User: The target is an ArnR1-like winged helix-turn-helix domain-containing protein from a Candidatus Lokiarchaeota archaeon.

Target sequence: MEVYTPGFNKIKELIMNEILKFIGQRLEASSRRINEFVLELKNEKIKEDRAFELIDFTYSSPYSSQVDDLLFDMVRRCIVKETRNGYKLTSHGLELVSSL

Starting nanobody, numbered sequentially: QVQLVESGGGLVQPGGSLRLSCAASGFTFSGAVLSWVRQAPGEGFEWVSSIASDGEAYDGDSAKGRFTTSRDDAKNTLYLQMSNLQPEDTGVYYCATLIMRSLFDVDESWGQGTQVTVSS

Folding the sequences together gives this model.
Amino acid sequence: MEVYTPGFNKIKELIMNEILKFIGQRLEASSRRINEFVLELKNEKIKEDRAFELIDFTYSSPYSSQVDDLLFDMVRRCIVKETRNGYKLTSHGLELVSSL
Amino acid sequence: QVQLVESGGGLVQPGGSLRLSCAASGFTFSGAVLSWVRQAPGEGFEWVSSIASDGEAYDGDSAKGRFTTSRDDAKNTLYLQMSNLQPEDTGVYYCATLIMRSLFDVDESWGQGTQVTVSS
């Protein structure tokens, strides 16, 4: 049985890595700030790889279900934990970002 | 080769308790993230909990307040203590591990599952 594969879409893996670094540079990052960051990243990276068009955001308050899915996966992997105000790195997440 | 074998499932009345075990071999257990995932009949998979190498557990919504995840690194065993079980907890419970060598080099392995049935 294989529910989660290591062959994630390369842009999703890139985005997860950038989210990890983004949260690691701060004490805590809200879902809104993470979405704003990923939207900015998409706008920059789409010049190099049109696959970034696959990440959809709502118009007025940027929200992406793909970003939510990535955050949930990071929680399940014990990389980040959900807090009242957003997300923080776990000890495991800190080890991962330090090796990058 | 990675092997994960769940046990401890069975039939229990609503409000009852069960303790699931997952015996692991074929990898460095003490360095791995371990998870419980369940699947109700006709439904998709639902994440129950994960536990990091330092022993800190992270619970999904279904587990908060009722289930406790723990690990015994000396016995290479992951546990799920379930209490106050309800019919919606019925399903097959799987033990899974993520062996992350880096953010992009991840192996995920699953056991065969153990059936939990909550019915009066």

All structures and effects here come from comparing computed models, not from measurement. What does A52→V + E108→V do?

Expert: Predicted binding is greatly reduced, so the starting design remains the incumbent. In it, CDR2 residue A52 rests against target C78, and E108 in CDR3 forms a salt bridge with target R76. The candidate has no reliable pose. Losing the charge pair or crowding C78 could each be responsible.

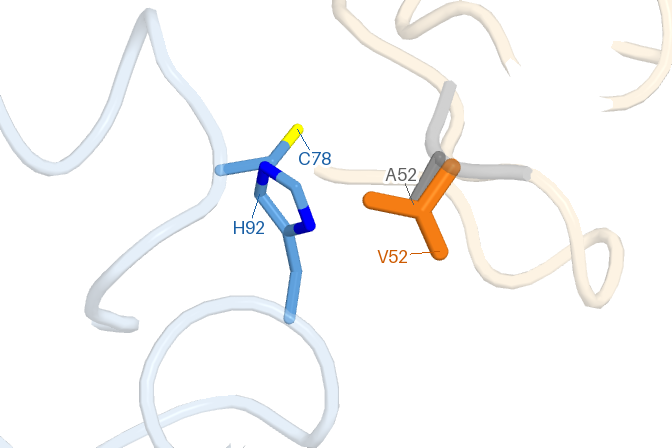
A52→V near target C78 and H92, with the old side chain gray, the new one orange and target residues blue. The close-ups each come from a single predicted structure, whose polar contacts are dashed; a bond that most other predictions lack is treated as absent in the text.

User: What about I51→R + F104→V?

Expert: This candidate ranks higher and becomes the incumbent. In CDR3, the smaller V104 keeps phenylalanine's contact with target E13 but gives up N17. In CDR2, I51 grazes target C78, whereas R51 has no stable partner. Nearby, binder A52 moves from target C78 to H92, and binder D54 gains hydrogen bonds to target S91 and H92. The benefit may be indirect, and neither mutation can be credited alone.

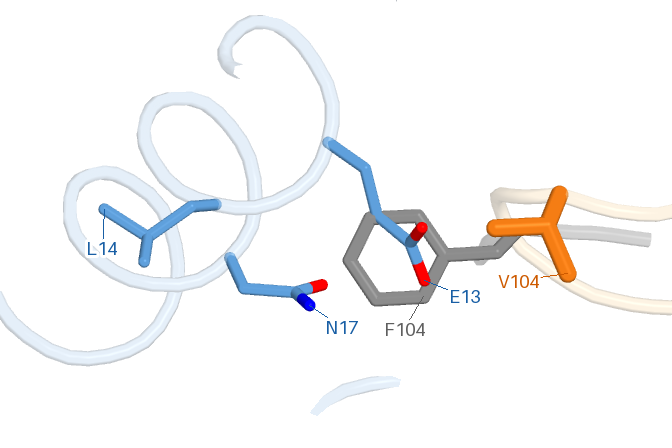
F104→V beside target E13, L14 and N17.

User: And S50→E + V106→Y?

Expert: The pair is computed to be strongly unfavorable, with no dependable pose. The incumbent's S50, in CDR2, hydrogen-bonds to the backbone of target R76, while V106 in CDR3 only brushes target R77. A long, charged glutamate probably fits poorly so near the backbone, though the bulky tyrosine may also interfere.

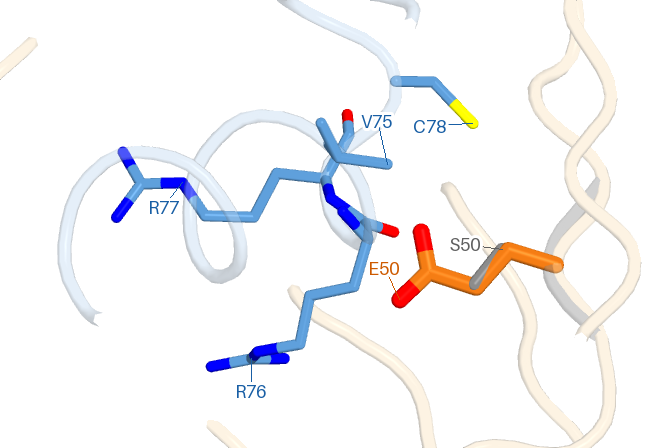
S50→E overlaid on the incumbent's pose, with target V75 through C78.

User: How does D54→L + L103→E fare?

Expert: It ranks far lower and cannot be placed with confidence. Leucine cannot make D54's side-chain hydrogen bonds to target S91 and H92. In CDR3, L103 lies against target M16, N17 and L20, a largely nonpolar helical patch where burying a charge is likely costly.

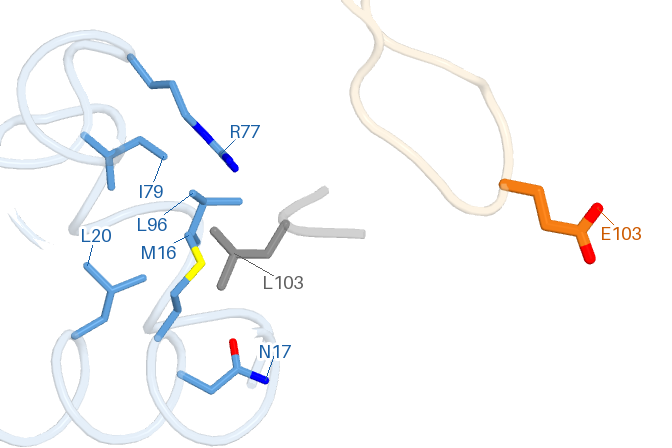
L103→E overlaid on the incumbent's pose, near target M16, N17 and L20.

User: What happens with R51→I + M100→I?

Expert: Predicted binding is reduced. M100 in CDR3 nestles against target R77 and I79, but the branched isoleucine only skims R77 and H92. The restored I51 grazes target C78, and binder D54 loses its hydrogen bonds to target S91 and H92. This partly undoes the earlier CDR2 rearrangement, although looser packing at position 100 may matter too.

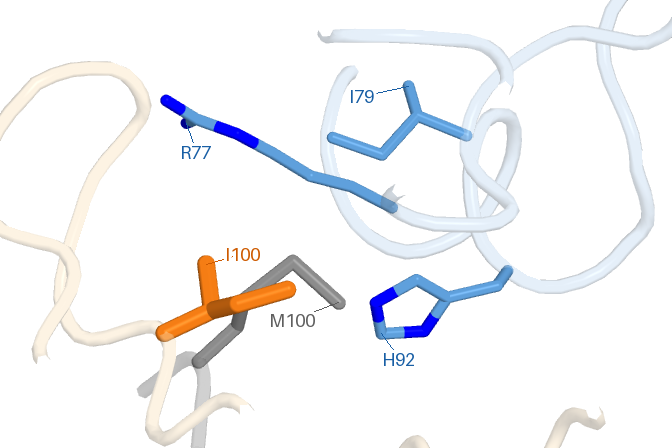
M100→I beside target R77, I79 and H92.

User: And S50→T + L103→S?

Expert: These mutations are predicted to impair binding severely, and no convincing pose emerges. Serine is probably too small and polar to replace L103 against target M16, N17 and L20. Threonine retains a hydroxyl at position 50, but its extra methyl could disturb the bond to target R76's backbone.

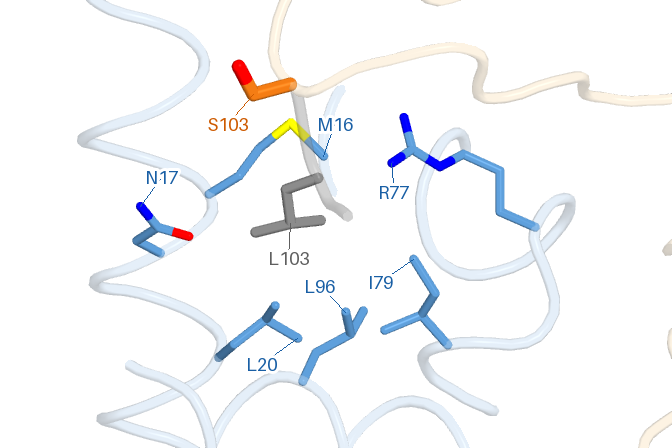
L103→S overlaid on the incumbent's pose, near target M16, N17 and L20.

User: What does D54→E do alone?

Expert: Predicted binding is essentially unchanged, and the incumbent stays. The longer glutamate loses aspartate's hydrogen bonds to target S91 and H92. Binder E56 also loses a salt bridge to target K81, while binder A52 gains contact with target C78. Those polar links therefore seem dispensable or readily offset.

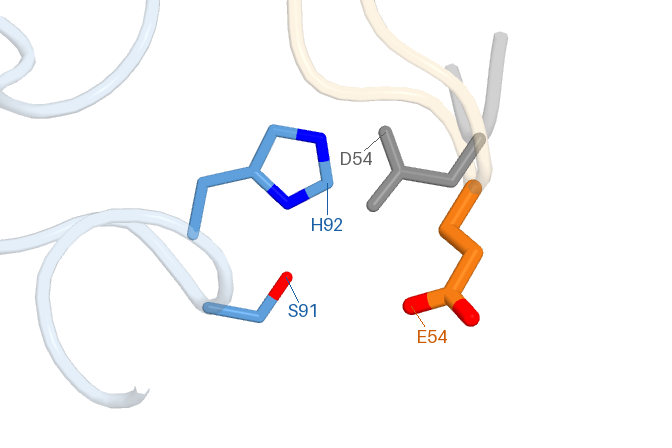
D54→E near target S91 and H92.

User: How about E56→Q + S102→L?

Expert: The candidate ranks much lower, without a trustworthy pose. E56 in CDR2 pairs with target K81, hydrogen-bonds to S91 and touches T90 and H92; glutamine removes its charge. S102 in CDR3 has no consistent target contact, but that does not make its replacement harmless.

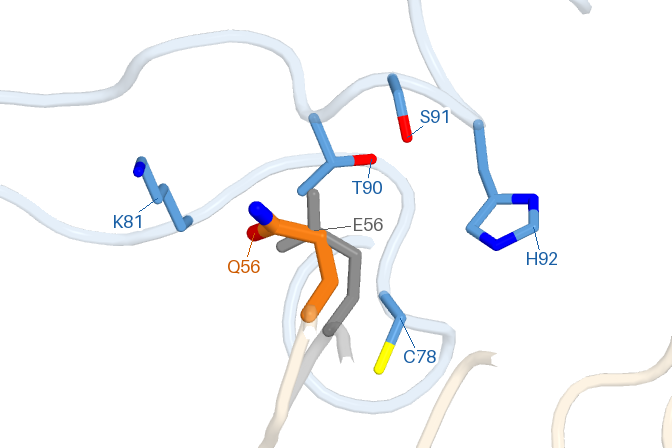
E56→Q with target K81, T90, S91 and H92.

User: And L103→N by itself?

Expert: Predicted binding is sharply reduced, and the pose becomes uncertain. Asparagine is close to leucine in size but polar, so this single mutation suggests that the patch around target M16 and L20 needs a hydrophobic partner.

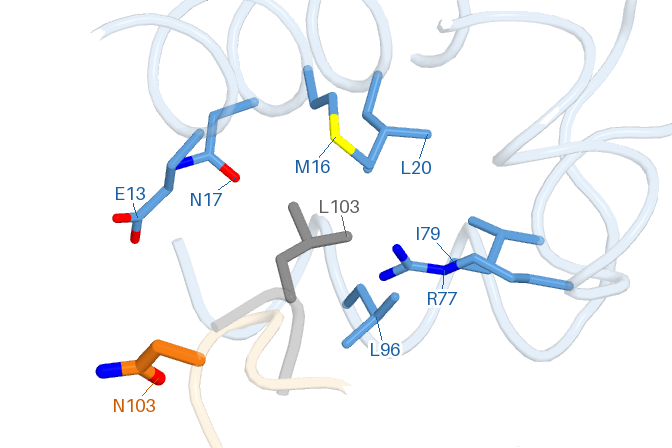
L103→N overlaid on the incumbent's pose, near target M16, N17 and L20.

User: What comes of S50→D + L103→F?

Expert: It is computed to be highly unfavorable, with no settled pose. Phenylalanine is hydrophobic, but its rigid ring may not fit leucine's place against target M16, N17 and L20. Aspartate, meanwhile, replaces the hydroxyl bonded to target R76's backbone with a charge. Either could explain the loss.

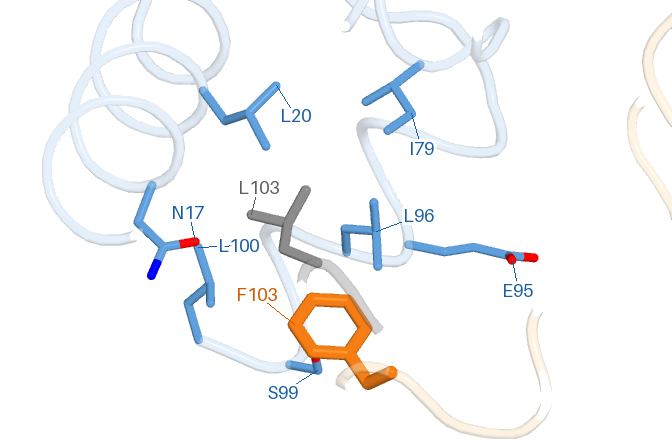
L103→F overlaid on the incumbent's pose, near target N17, L20 and L96.

User: What about S102→N?

Expert: It ranks far lower and yields no reliable pose. Since S102 has no steady target partner in the incumbent, the contacts do not explain this. An effect on CDR3's shape is one possibility.

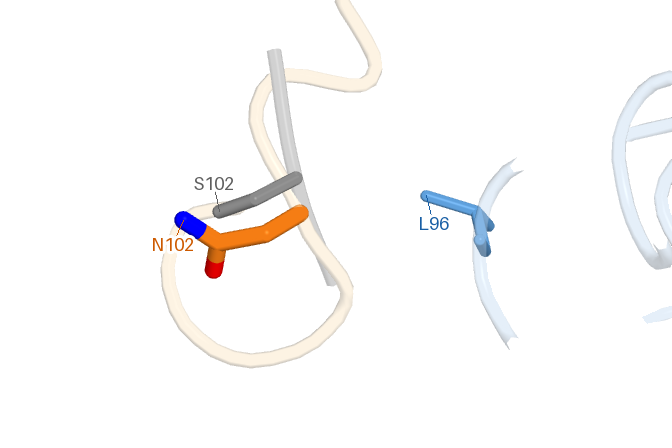
S102→N near target L96.

User: And D54→Y + E56→D?

Expert: Predicted binding is improved, making this the incumbent. Y54 gives up aspartate's hydrogen bonds and lightly touches target S91 and E95. The shorter D56 loses the salt bridge to target K81, but stays against T90 and bonds to the backbone of both S91 and H92. Binder V33 gains target R77, and binder A52 shifts from target H92 to C78. Aspartate may suit the exposed backbone at the start of this helix, though its contribution is not isolated.

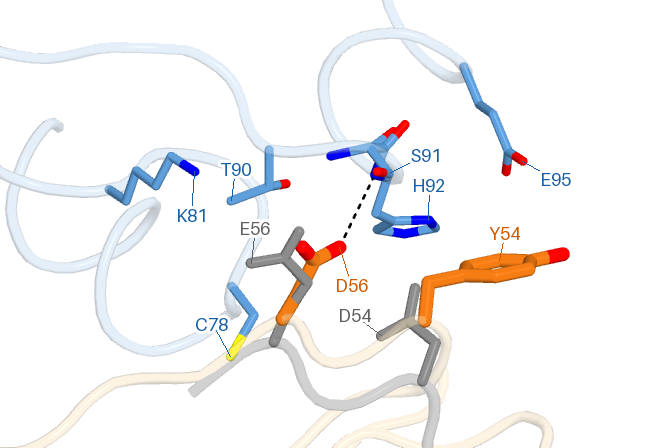
D54→Y + E56→D with target K81, T90, S91, H92 and E95.

User: How does A57→D + L103→Y compare?

Expert: It is predicted to impair binding greatly, and the pose shifts. Position 57 in CDR2 just brushes target C78 either way. L103 sits on target M16, N17 and L20, with its backbone bonded to R77, whereas Y103 reaches target E18 and K21 and bonds through its backbone to N17. Binder V33 also loses target R77. The tyrosine seems too large for leucine's site.

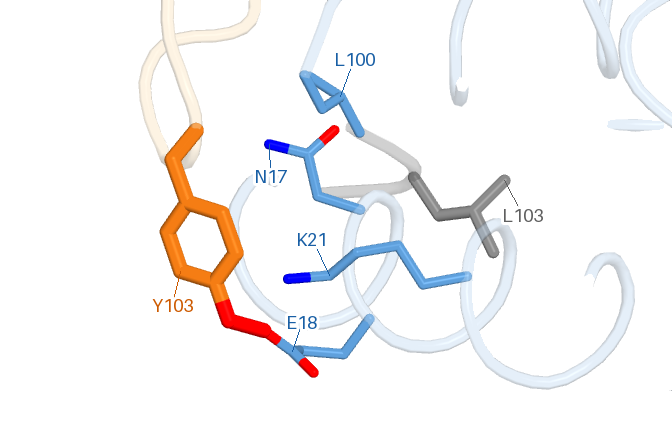
L103→Y near target N17, E18 and K21, with the old binder overlaid on the new pose.

User: What does M100→E do?

Expert: It is computed to be strongly favorable, and the candidate becomes the incumbent. Methionine simply rests against target R77. Glutamate keeps that contact and adds a salt bridge to R77, a hydrogen bond to target H92 and packing against target L96. Binder V33, A52 and S53 also gain contacts with H92. The likely advantage is a side chain that still packs while offering a complementary charge.

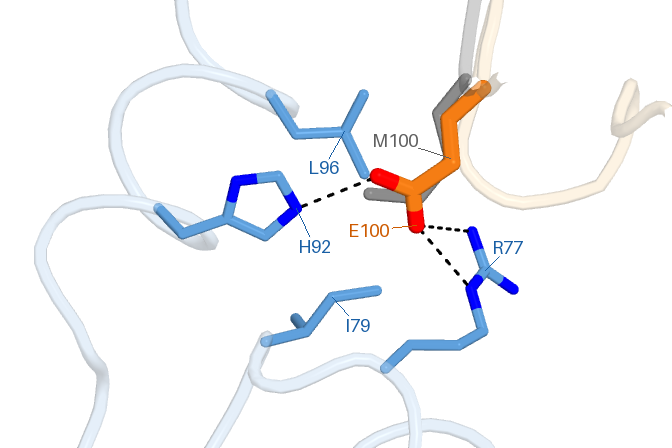
M100→E among target R77, I79, H92 and L96.

User: And Y54→F + S102→N?

Expert: Predicted binding is about unchanged, so neither is kept. Y54 now lies against target S91, H92 and E95, and phenylalanine does the same, suggesting that the hydroxyl adds little. N102 trades serine's backbone hydrogen bond to target R77 for contact with target L100. Given its earlier cost, asparagine's effect appears to depend on the surrounding residues.

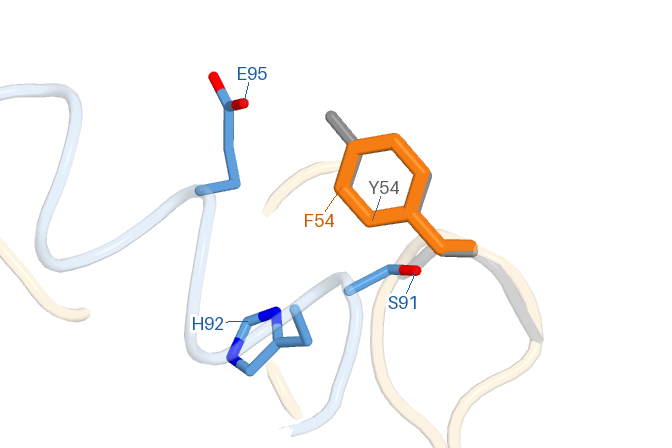
Y54→F beside target S91, H92 and E95.

User: What about S102→Y?

Expert: It ranks much lower. Tyrosine loses the backbone bond to target R77 and only grazes L96, S99 and L100. In CDR2, S53 loses its bond to target H92, and Y54 its packing against S91 and H92. The large ring apparently unsettles the interface beyond its own loop.

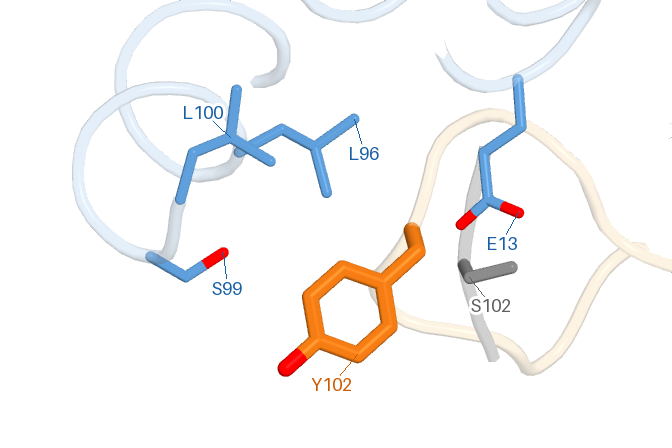
S102→Y near target E13, L96, S99 and L100.

User: And S50→V + D56→T?

Expert: Predicted binding is greatly reduced. V50 touches target C78 but lacks serine's hydrogen bond to the R76 backbone. T56 lies against target C78, T90 and H92 without aspartate's bonds to the S91 and H92 backbone. Binder V33 and Y58 also lose target R77 and R76, respectively. Packing seems a poor substitute for these hydrogen bonds, though the two mutations' effects cannot be separated.

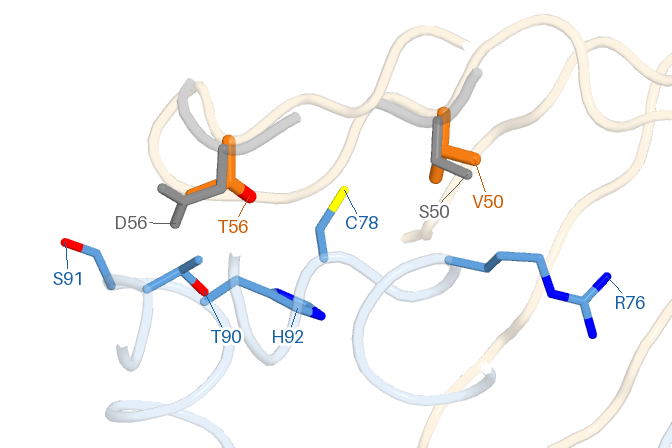
S50→V + D56→T with target R76, C78, T90, S91 and H92.

User: Which design ranks highest overall, and what does this target want?

Expert: The best carries I51→R + D54→Y + E56→D + M100→E + F104→V and ranks far above the start, with a confidently predicted interface.

Its sequence is: QVQLVESGGGLVQPGGSLRLSCAASGFTFSGAVLSWVRQAPGEGFEWVSSRASYGDAYDGDSAKGRFTTSRDDAKNTLYLQMSNLQPEDTGVYYCATLIERSLVDVDESWGQGTQVTVSS

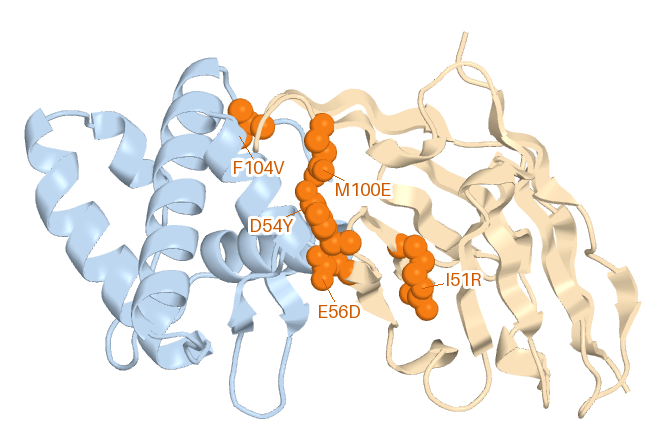
The final complex, with the target pale blue, the binder pale orange and side chains that differ from the start as orange spheres.

The predictions favor a binder that surrounds target R76, R77 and H92. The clearest evidence is in CDR3: glutamate at 100 links target R77 and H92, and leucine at 103 covers the hydrophobic patch of target M16, L20, L96 and V97.

Support for other positions comes from paired mutations. These point to a small serine at 50 for target R76's backbone, an acid at 108 for its side chain, aspartate at 56 for the backbone of target S91 and H92, and an aromatic ring at 54. Binder V33, W47, A52, Y58, L98 and V104 supply further packing.

The predictions argue against polar or aromatic replacements at 103, charged or branched residues at 50, and bulky ones at 102, where serine is the safest choice.